Substitutions in a minibinder against a Vagococcus post-transcriptional regulator

The binder covers a helical surface of its target, a post-transcriptional regulator from Vagococcus, where a tryptophan and a leucine lie among positively charged lysines and arginines. All structures and binding effects described here are computed rather than measured.

Target sequence: MREEFNWREKLKLNRKVKQKCKSFHENGYKTVKETDLWGYLLDYRWPRLESLTINEKIKDISVVTFNEFFDYQRIKAQTKAPNLFDWENMEDLL

Starting binder, 86 residues: SEDEIDEEIERIADREKSRFLRAIKREAEKLKRDLKNGKISAKDVEKKLIKFVMKLGDDDDDDELYEVAEELLDEVMRYFEEIKSS

Here is the predicted structure of the unmutated complex.
């Protein structure tokens, strides 16, 4: 379930997450955090998809909509579920 | 004129690329010293360089700037692999 990314992959993915987060901010959703978006991708979105290549993941970040992200945040708040993935891996990405 | 404006935009873009790359090279030289002196590991170099590049660039930086940074980082990472192996 947890994926290991090399430095090229980490740079590309982090850049896309940062850009997506900024896009949300520019559209009025100023409280969205990069860590929340990472949690959405790693804990929910990508595990529900068949194995994606790195290039597919990069493209996938670009097409994430706020509604999709918000629906996850709402479901997470309603279930009060803790994060299931290793925070140590998340720190390596940041 | 429009030609003069286009030329100035190109000069500005070239200066930004040069500043970006110089900053990365300066950080790489610092990390070389730290690695050679045993203060950090090769994994630490990778993390520090990635974090530095992410902080150095703005959210709106164009893809071309980051493509050049990746090429430089590839050369730098190969260099650190050689030092680790020697």
């Amino acid at each position: 379930m947890r994926e290991e990314f090399n430095w090229r992959e980490k740079l590309k993915l982090n850049r896309k997450v940062k850009q997506k987060c900024k896009s949300f901010h520019e559209n009025g959703y100023k409280t969205v955090k990069e860590t929340d978006l990472w949690g959405y991708l790693l804990d929910y979105r990508w595990p529900r998809l068949e194995s994606l290549t790195i290039n597919e993941k990069i493209k996938d970040i670009s097409v994430v909509t706020f509604n999709e992200f918000f629906d996850y945040q709402r479901i997470k708040a309603q279930t009060k579920a803790p994060n299931l993935f290793d925070w140590e891996n998340m720190e390596d990405l940041l | 004129s429009e030609d003069e404006i286009d030329e100035e935009i190109e000069r500005i873009a070239d200066r930004e690329k040069s500043r970006f790359l110089r900053a990365i090279k300066r950080e790489a030289e610092k990390l070389k010293r730290d690695l050679k002196n045993g203060k950090i590991s090769a994994k630490d170099v990778e993390k520090k360089l990635i974090k530095f590049v992410m902080k150095l660039g703005d959210d709106d930086d164009d893809d071309e700037l980051y493509e050049v940074a990746e090429e430089l980082l590839d050369e730098v990472m190969r260099y650190f692999e050689e030092i680790k192996s020697s």

Binder helices 2 and 3 face target Trp7, Leu11 and their neighbors. Each round alters the baseline, the best design so far. Residues belong to the binder unless identified as the target's.

Round 1. Lys47Asp in helix 2 replaces a salt-bridge partner of target Asp92, and Leu73Met in helix 3 changes a contact with target Trp7. Following these substitutions, the target is predicted to be bound better, and both are kept. Asp47 pairs with target Lys10, and Met73 reaches target Leu11 as well as Trp7. Either the charge match or the wider nonpolar contact could account for the gain.

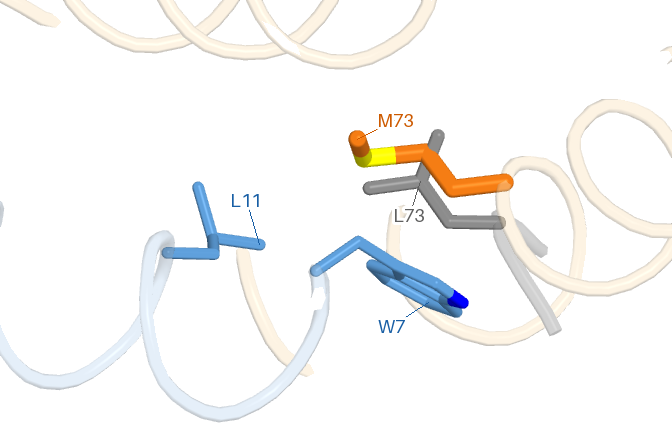
Leu73Met beside target Trp7 and Leu11, with the old side chain gray, the new one orange and target residues blue. Throughout, dashed lines are the polar contacts of just the one model drawn; the description keeps to bonds found in a majority of the models.

Round 2. Tyr66Gln and Met77Leu alter helix 3, where the tyrosine rests against target Leu11 and Arg15 and the methionine against target Trp7. The predicted binding verdict is strongly unfavorable, and the baseline stands. No reliable pose emerges. Losing the aromatic ring may uncover nonpolar surface, although neither substitution is tested alone.

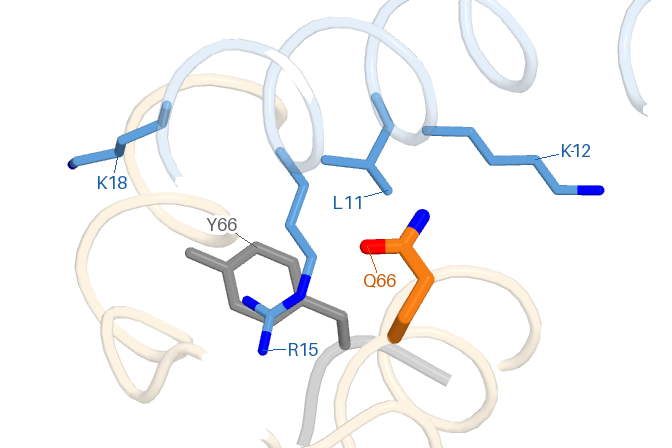
Tyr66Gln with target Leu11, Lys12, Arg15 and Lys18.

Round 3. Asp3Glu changes a helix 1 residue without steady target contact, and Glu70Thr a helix 3 residue that grazes target Trp7, Leu11 and Lys12. Modeling suggests that the pair greatly loosens binding, and it is dropped. The binder's placement becomes uncertain, perhaps because an acid is lost near target Lys12.

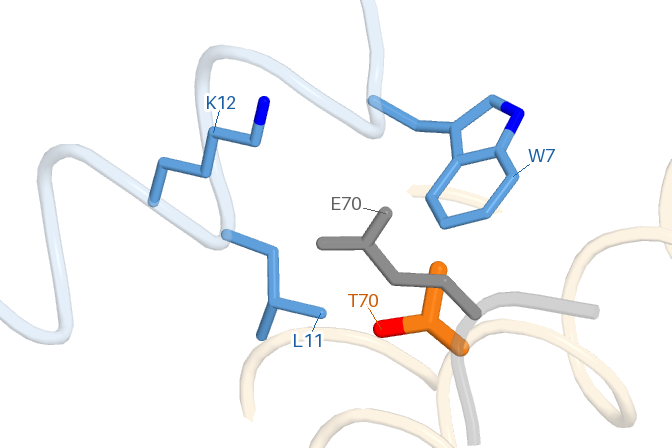
Glu70Thr with target Trp7, Leu11 and Lys12.

Round 4. Met54Gln and Asp59Gln fall in helix 2, where Met54 lies against target Leu11, Asn14, Arg15 and Lys18, and Asp59 brushes target Lys22. Relative to the baseline, the predicted interaction is much weaker, and neither is kept. No dependable complex results. A polar amide at 54 may suit its partly nonpolar surroundings poorly, and the lost charge could also matter.

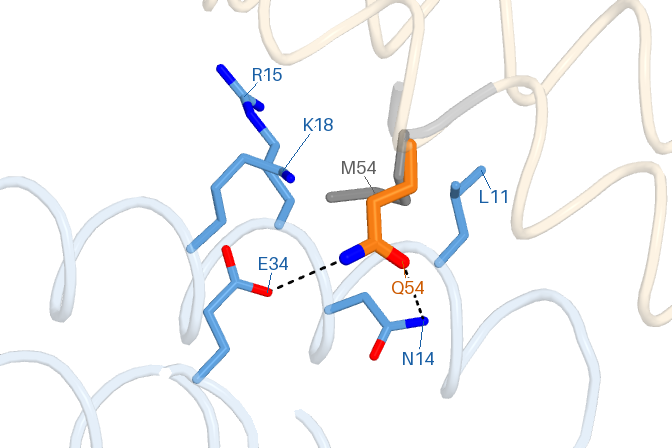
Met54Gln with target Leu11, Asn14, Arg15 and Lys18.

Round 5. Lys55Trp alters a helix 2 residue with no lasting target contact, while Tyr66Glu removes the ring beside target Leu11 and Arg15. With these, the binder is expected to grip far worse, and both are discarded. Its pose is unresolved. Glutamate could complement arginine, but probably cannot replace the ring's packing against leucine.

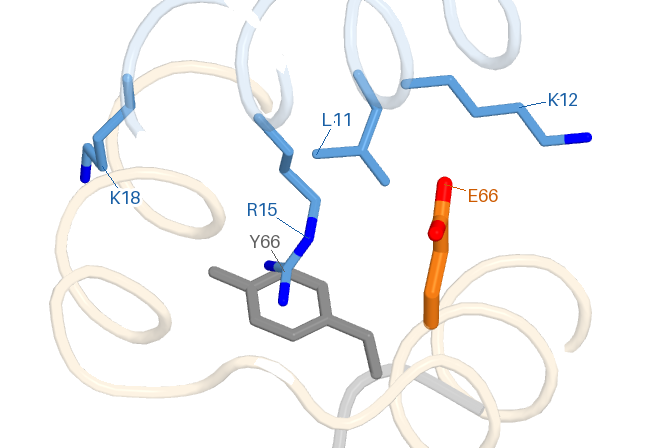
Tyr66Glu with target Leu11, Lys12, Arg15 and Lys18.

Round 6. Met54Leu alone changes the side chain nestled among target Leu11, Asn14, Arg15 and Lys18. Following it, the target is predicted to be bound better, and this becomes the baseline. Leu54 keeps the same partners, while loop residue Asp61 trades a salt bridge with target Lys22 for a backbone hydrogen bond to target Arg15. Leucine may fill the site with less flexibility to lose on binding.

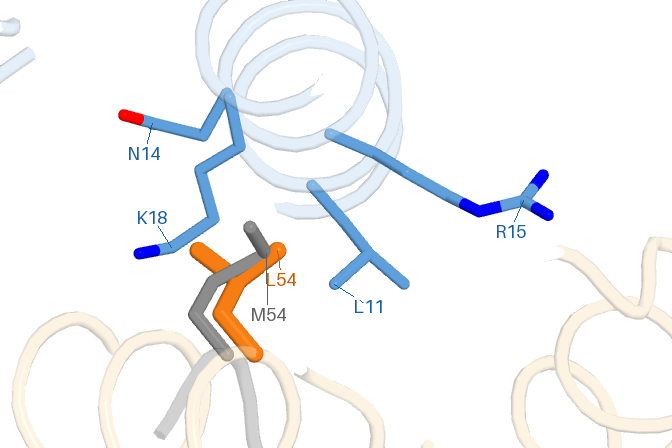
Met54Leu with target Leu11, Asn14, Arg15 and Lys18.

Round 7. Asp60Tyr changes a loop residue that skims target Arg15. In helix 3, Asp74Ser replaces an acid touching target Trp7 and paired with target Arg8, and Lys84Ala a residue without steady contact. The computed verdict is favorable, and all three carry forward. Ser74 stays against target Trp7 and hydrogen-bonds to target Arg8, while Tyr60 and Ala84 have no regular partners. Asp61 now forms a salt bridge with target Arg15, in place of its backbone bond, and meets target Gln19, so the benefit may be partly indirect.

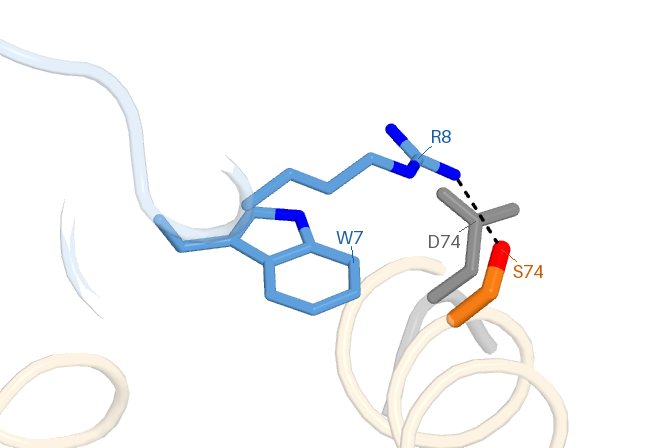
Asp74Ser with target Trp7 and Arg8.

Round 8. Gly57Thr adds a side chain late in helix 2, where glycine has no consistent target contact. The modeled complex suggests that this greatly loosens binding, so glycine stays. Thr57 gains no partner, and Asp61 stops resting on target Gln19. A beta-branched residue may distort the backbone leading into the loop.

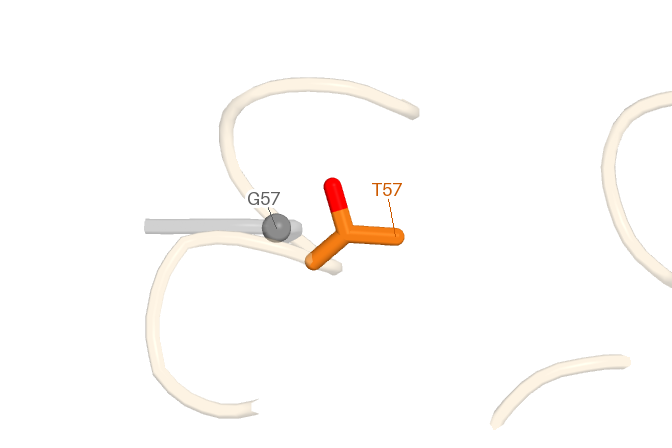
Gly57Thr, with no target residue near enough to draw.

Round 9. Ile50Leu, at a helix 2 position touching target Trp7, Lys10 and Leu11, is combined with Gly57Thr. Relative to the baseline, the computed interaction is much weaker, and both are rejected. Leu50 and Val53 lose target Leu11, Asp47 loses target Lys10, and Leu54 loses target Arg15, although Asp61 and Glu70 gain contacts. Because Gly57Thr is costly alone, the leucine's share is unclear.

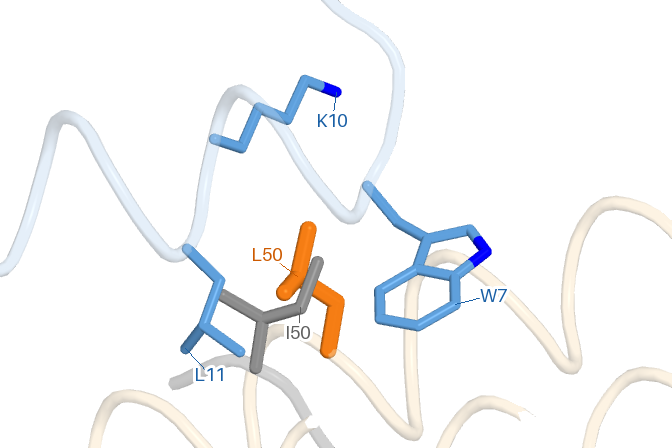
Ile50Leu with target Trp7, Lys10 and Leu11.

Round 10. Asp14Ser in helix 1 and Leu65Ala in helix 3 replace residues that do not steadily touch the target. With them, the binder is predicted to grip better, and both join the baseline. Neither new residue engages the target, and the contacts do not explain the gain.

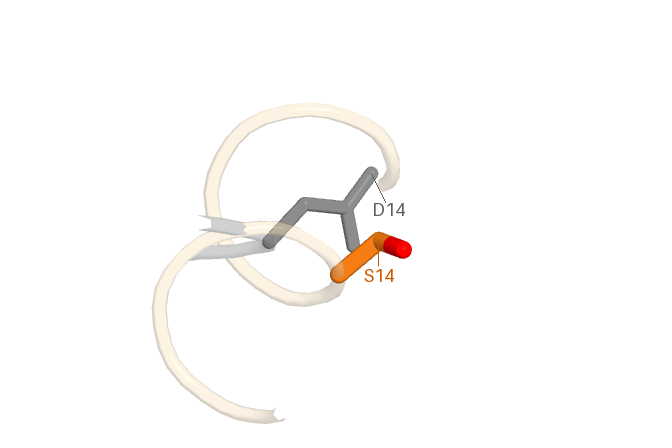
Asp14Ser, with no target residue near enough to draw.

Round 11. Tyr66Arg and Met77Glu put charges where tyrosine meets target Leu11 and Arg15 and methionine meets target Trp7. The predicted verdict is strongly unfavorable, leaving the baseline unchanged. No trustworthy pose is found. Arg66 may repel target Arg15, and Glu77 probably makes a poor neighbor for the tryptophan ring.

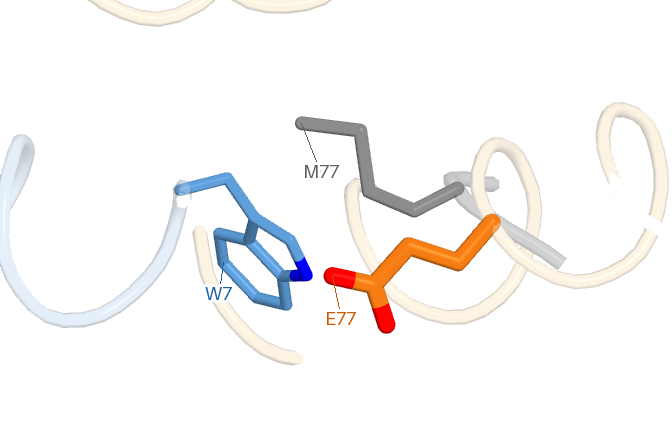
Met77Glu with target Trp7, the variant overlaid on the earlier design's pose.

Round 12. Asp63Trp replaces a helix 3 acid that forms a salt bridge with target Arg15. Modeling suggests that it loosens binding sharply, and aspartate is retained. The binder cannot be placed with confidence. This substitution alone is responsible, likely through the lost charge pair, the added bulk or both.

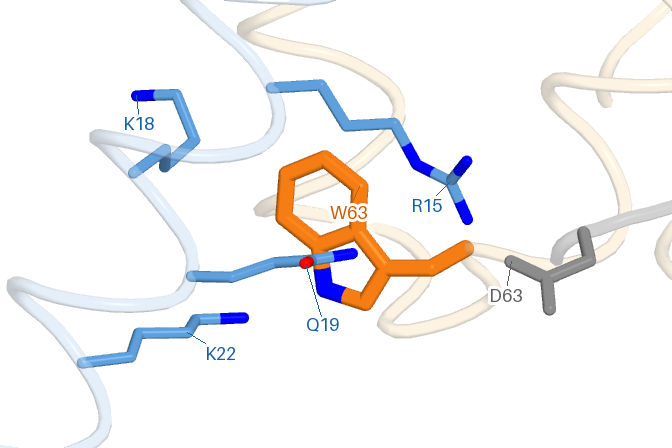
Asp63Trp with target Arg15, Lys18, Gln19 and Lys22, overlaid on the earlier design's pose.

Round 13. Leu54Arg, Asp61Asn and Met77Phe come together. Leu54 contacts target Leu11, Asn14 and Arg15, Asp61 engages target Arg15 and Gln19, and Met77 touches target Trp7. Relative to the baseline, the predicted interaction is far weaker, and none is kept. The pose is uncertain. Arginine among positive target residues is a plausible cause, though the neutralized acid and bulkier ring may contribute.

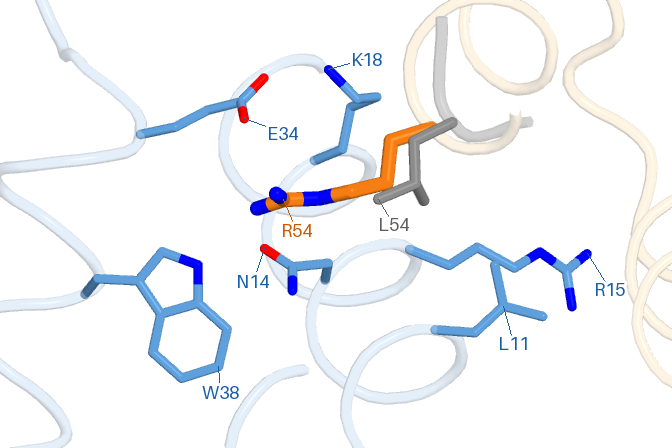
Leu54Arg with target Leu11, Asn14, Arg15 and Lys18, overlaid on the earlier design's pose.

Round 14. Asp62Val changes a loop residue lightly touching target Arg15, and Glu70Gln an acid that by now forms salt bridges with target Arg8 and Lys12. With these, the binder is expected to grip much worse, and the baseline holds. No reliable arrangement emerges. Glutamine preserves size but not charge, which suggests that the salt bridges matter, although valine may also disturb the loop.

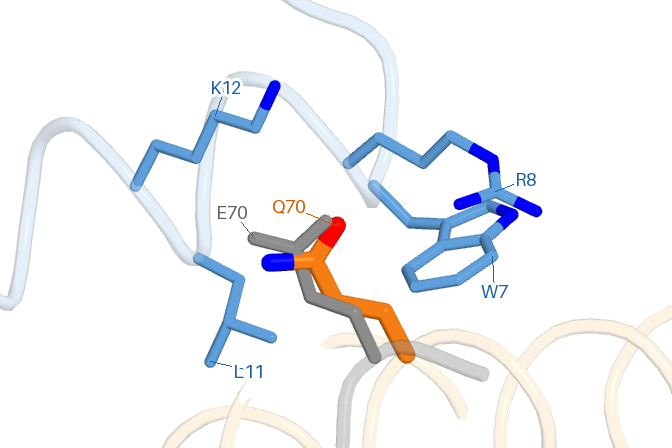
Glu70Gln with target Trp7, Arg8, Leu11 and Lys12.

Round 15. Glu46Phe, Asp47Asn and Leu54Asn alter helix 2 residues that respectively touch target Trp7, pair with target Lys10, and cover target Leu11, Asn14 and Arg15. Following these substitutions, the target is predicted to be bound far worse, and all are dropped. The pose shifts: Phe46 meets target Met90, Asn47 grazes target Trp87 and Glu88, and Asn54 hydrogen-bonds to target Asn14 and touches target Lys18. Ile50 leaves target Trp7, Lys10 and Leu11, a loss the new contacts apparently cannot offset.

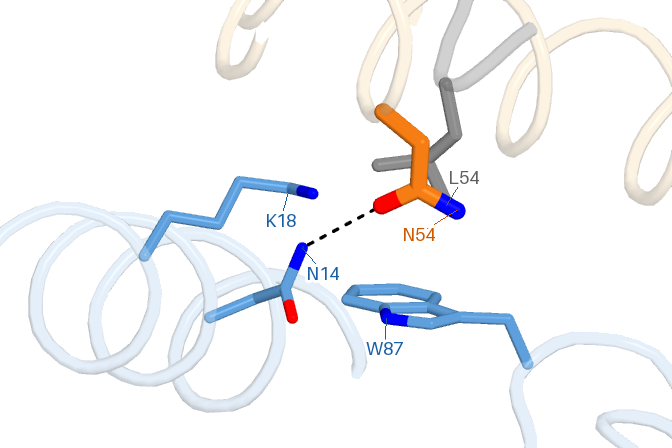
Leu54Asn with target Asn14, Lys18 and Trp87, the old binder overlaid on the new pose.

Round 16. Val53Thr changes a helix 2 contact with target Leu11, and Asp62Ser the loop acid at the edge of target Arg15. The computed verdict is strongly unfavorable, and neither is adopted. Both positions keep their partners, so the contacts leave the result unexplained. A hydroxyl beside leucine or reduced negative charge could be responsible.

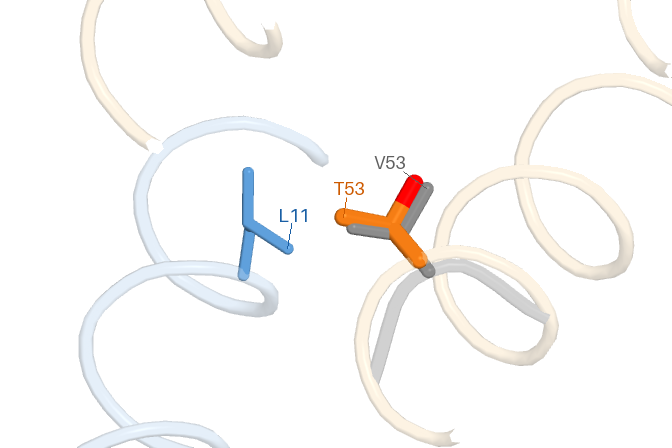
Val53Thr with target Leu11.

Round 17. In helix 3, Glu71Arg reverses a charge with no steady target partner, and Ser74Ala changes the residue contacting target Trp7 and Arg8. The modeled complex suggests that the pair loosens binding, and it is set aside. Arg71 finds no partner, while Ala74 still touches target Trp7 but loses the hydrogen bond to target Arg8. That loss or the added positive charge may explain the decline.

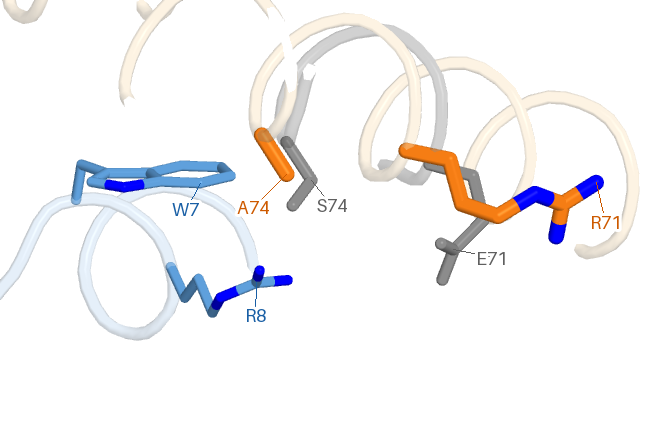
Ser74Ala and Glu71Arg with target Trp7 and Arg8, the old binder overlaid on the new pose.

Round 18. Leu54Val shortens the side chain on target Leu11, Asn14 and Arg15, Asp58Glu lengthens the helix 2 acid paired with target Lys18, and Asp62Asn neutralizes a marginal neighbor of target Arg15. Relative to the baseline, the predicted interaction is much weaker, and none is retained. Val54 reaches only target Asn14 and Lys18, Glu58 touches that lysine without a salt bridge, and Glu70 loses its bridge to target Lys12. Valine may be too short, though the lost charge pairs could matter as much.

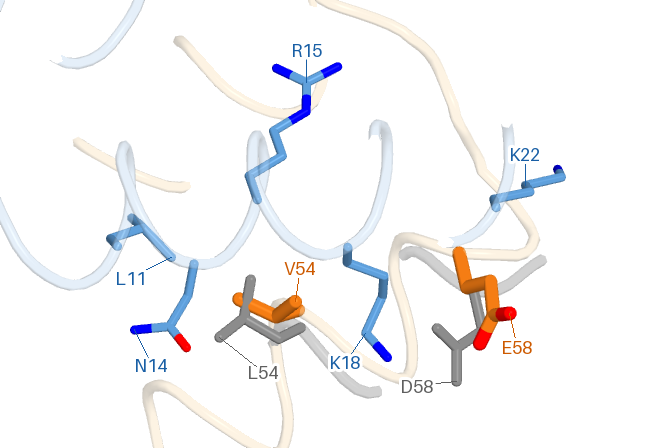
Leu54Val and Asp58Glu with target Leu11, Asn14, Arg15, Lys18 and Lys22.

The best design is that of round 10, carrying Asp14Ser, Lys47Asp, Met54Leu, Asp60Tyr, Leu65Ala, Leu73Met, Asp74Ser and Lys84Ala. It is predicted to bind far better than the start, with a confidently modeled interface.

Final sequence: SEDEIDEEIERIASREKSRFLRAIKREAEKLKRDLKNGKISAKDVEDKLIKFVLKLGDDYDDDEAYEVAEELMSEVMRYFEEIASS

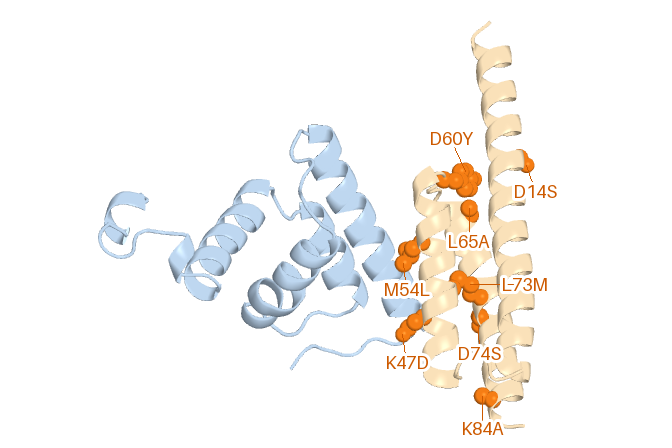
The final complex, with the target pale blue, the binder pale orange and side chains that differ from the start as orange spheres.

The predictions favor a nonpolar center over target Trp7 and Leu11, supplied by Ile50, Val53, Leu54, Tyr66, Met73 and Met77. The evidence is clearest at 54, where leucine alone improves on methionine. Support for an aromatic ring at 66 and methionine at 73 and 77 comes from combined substitutions.

Around this center, they favor acids matched to the target's positive charges: Asp47 for target Lys10, Asp58 for target Lys18, Asp61 and Asp63 for target Arg15, and Glu70 for target Arg8 and Lys12. Position 74 appears to suit a small polar partner for target Arg8.

Threonine at 57 and tryptophan at 63 are best avoided, since each alone greatly weakens predicted binding. Less directly, the predictions also argue against placing polar or charged replacements in the center and against neutralizing the acids at 62 and 70.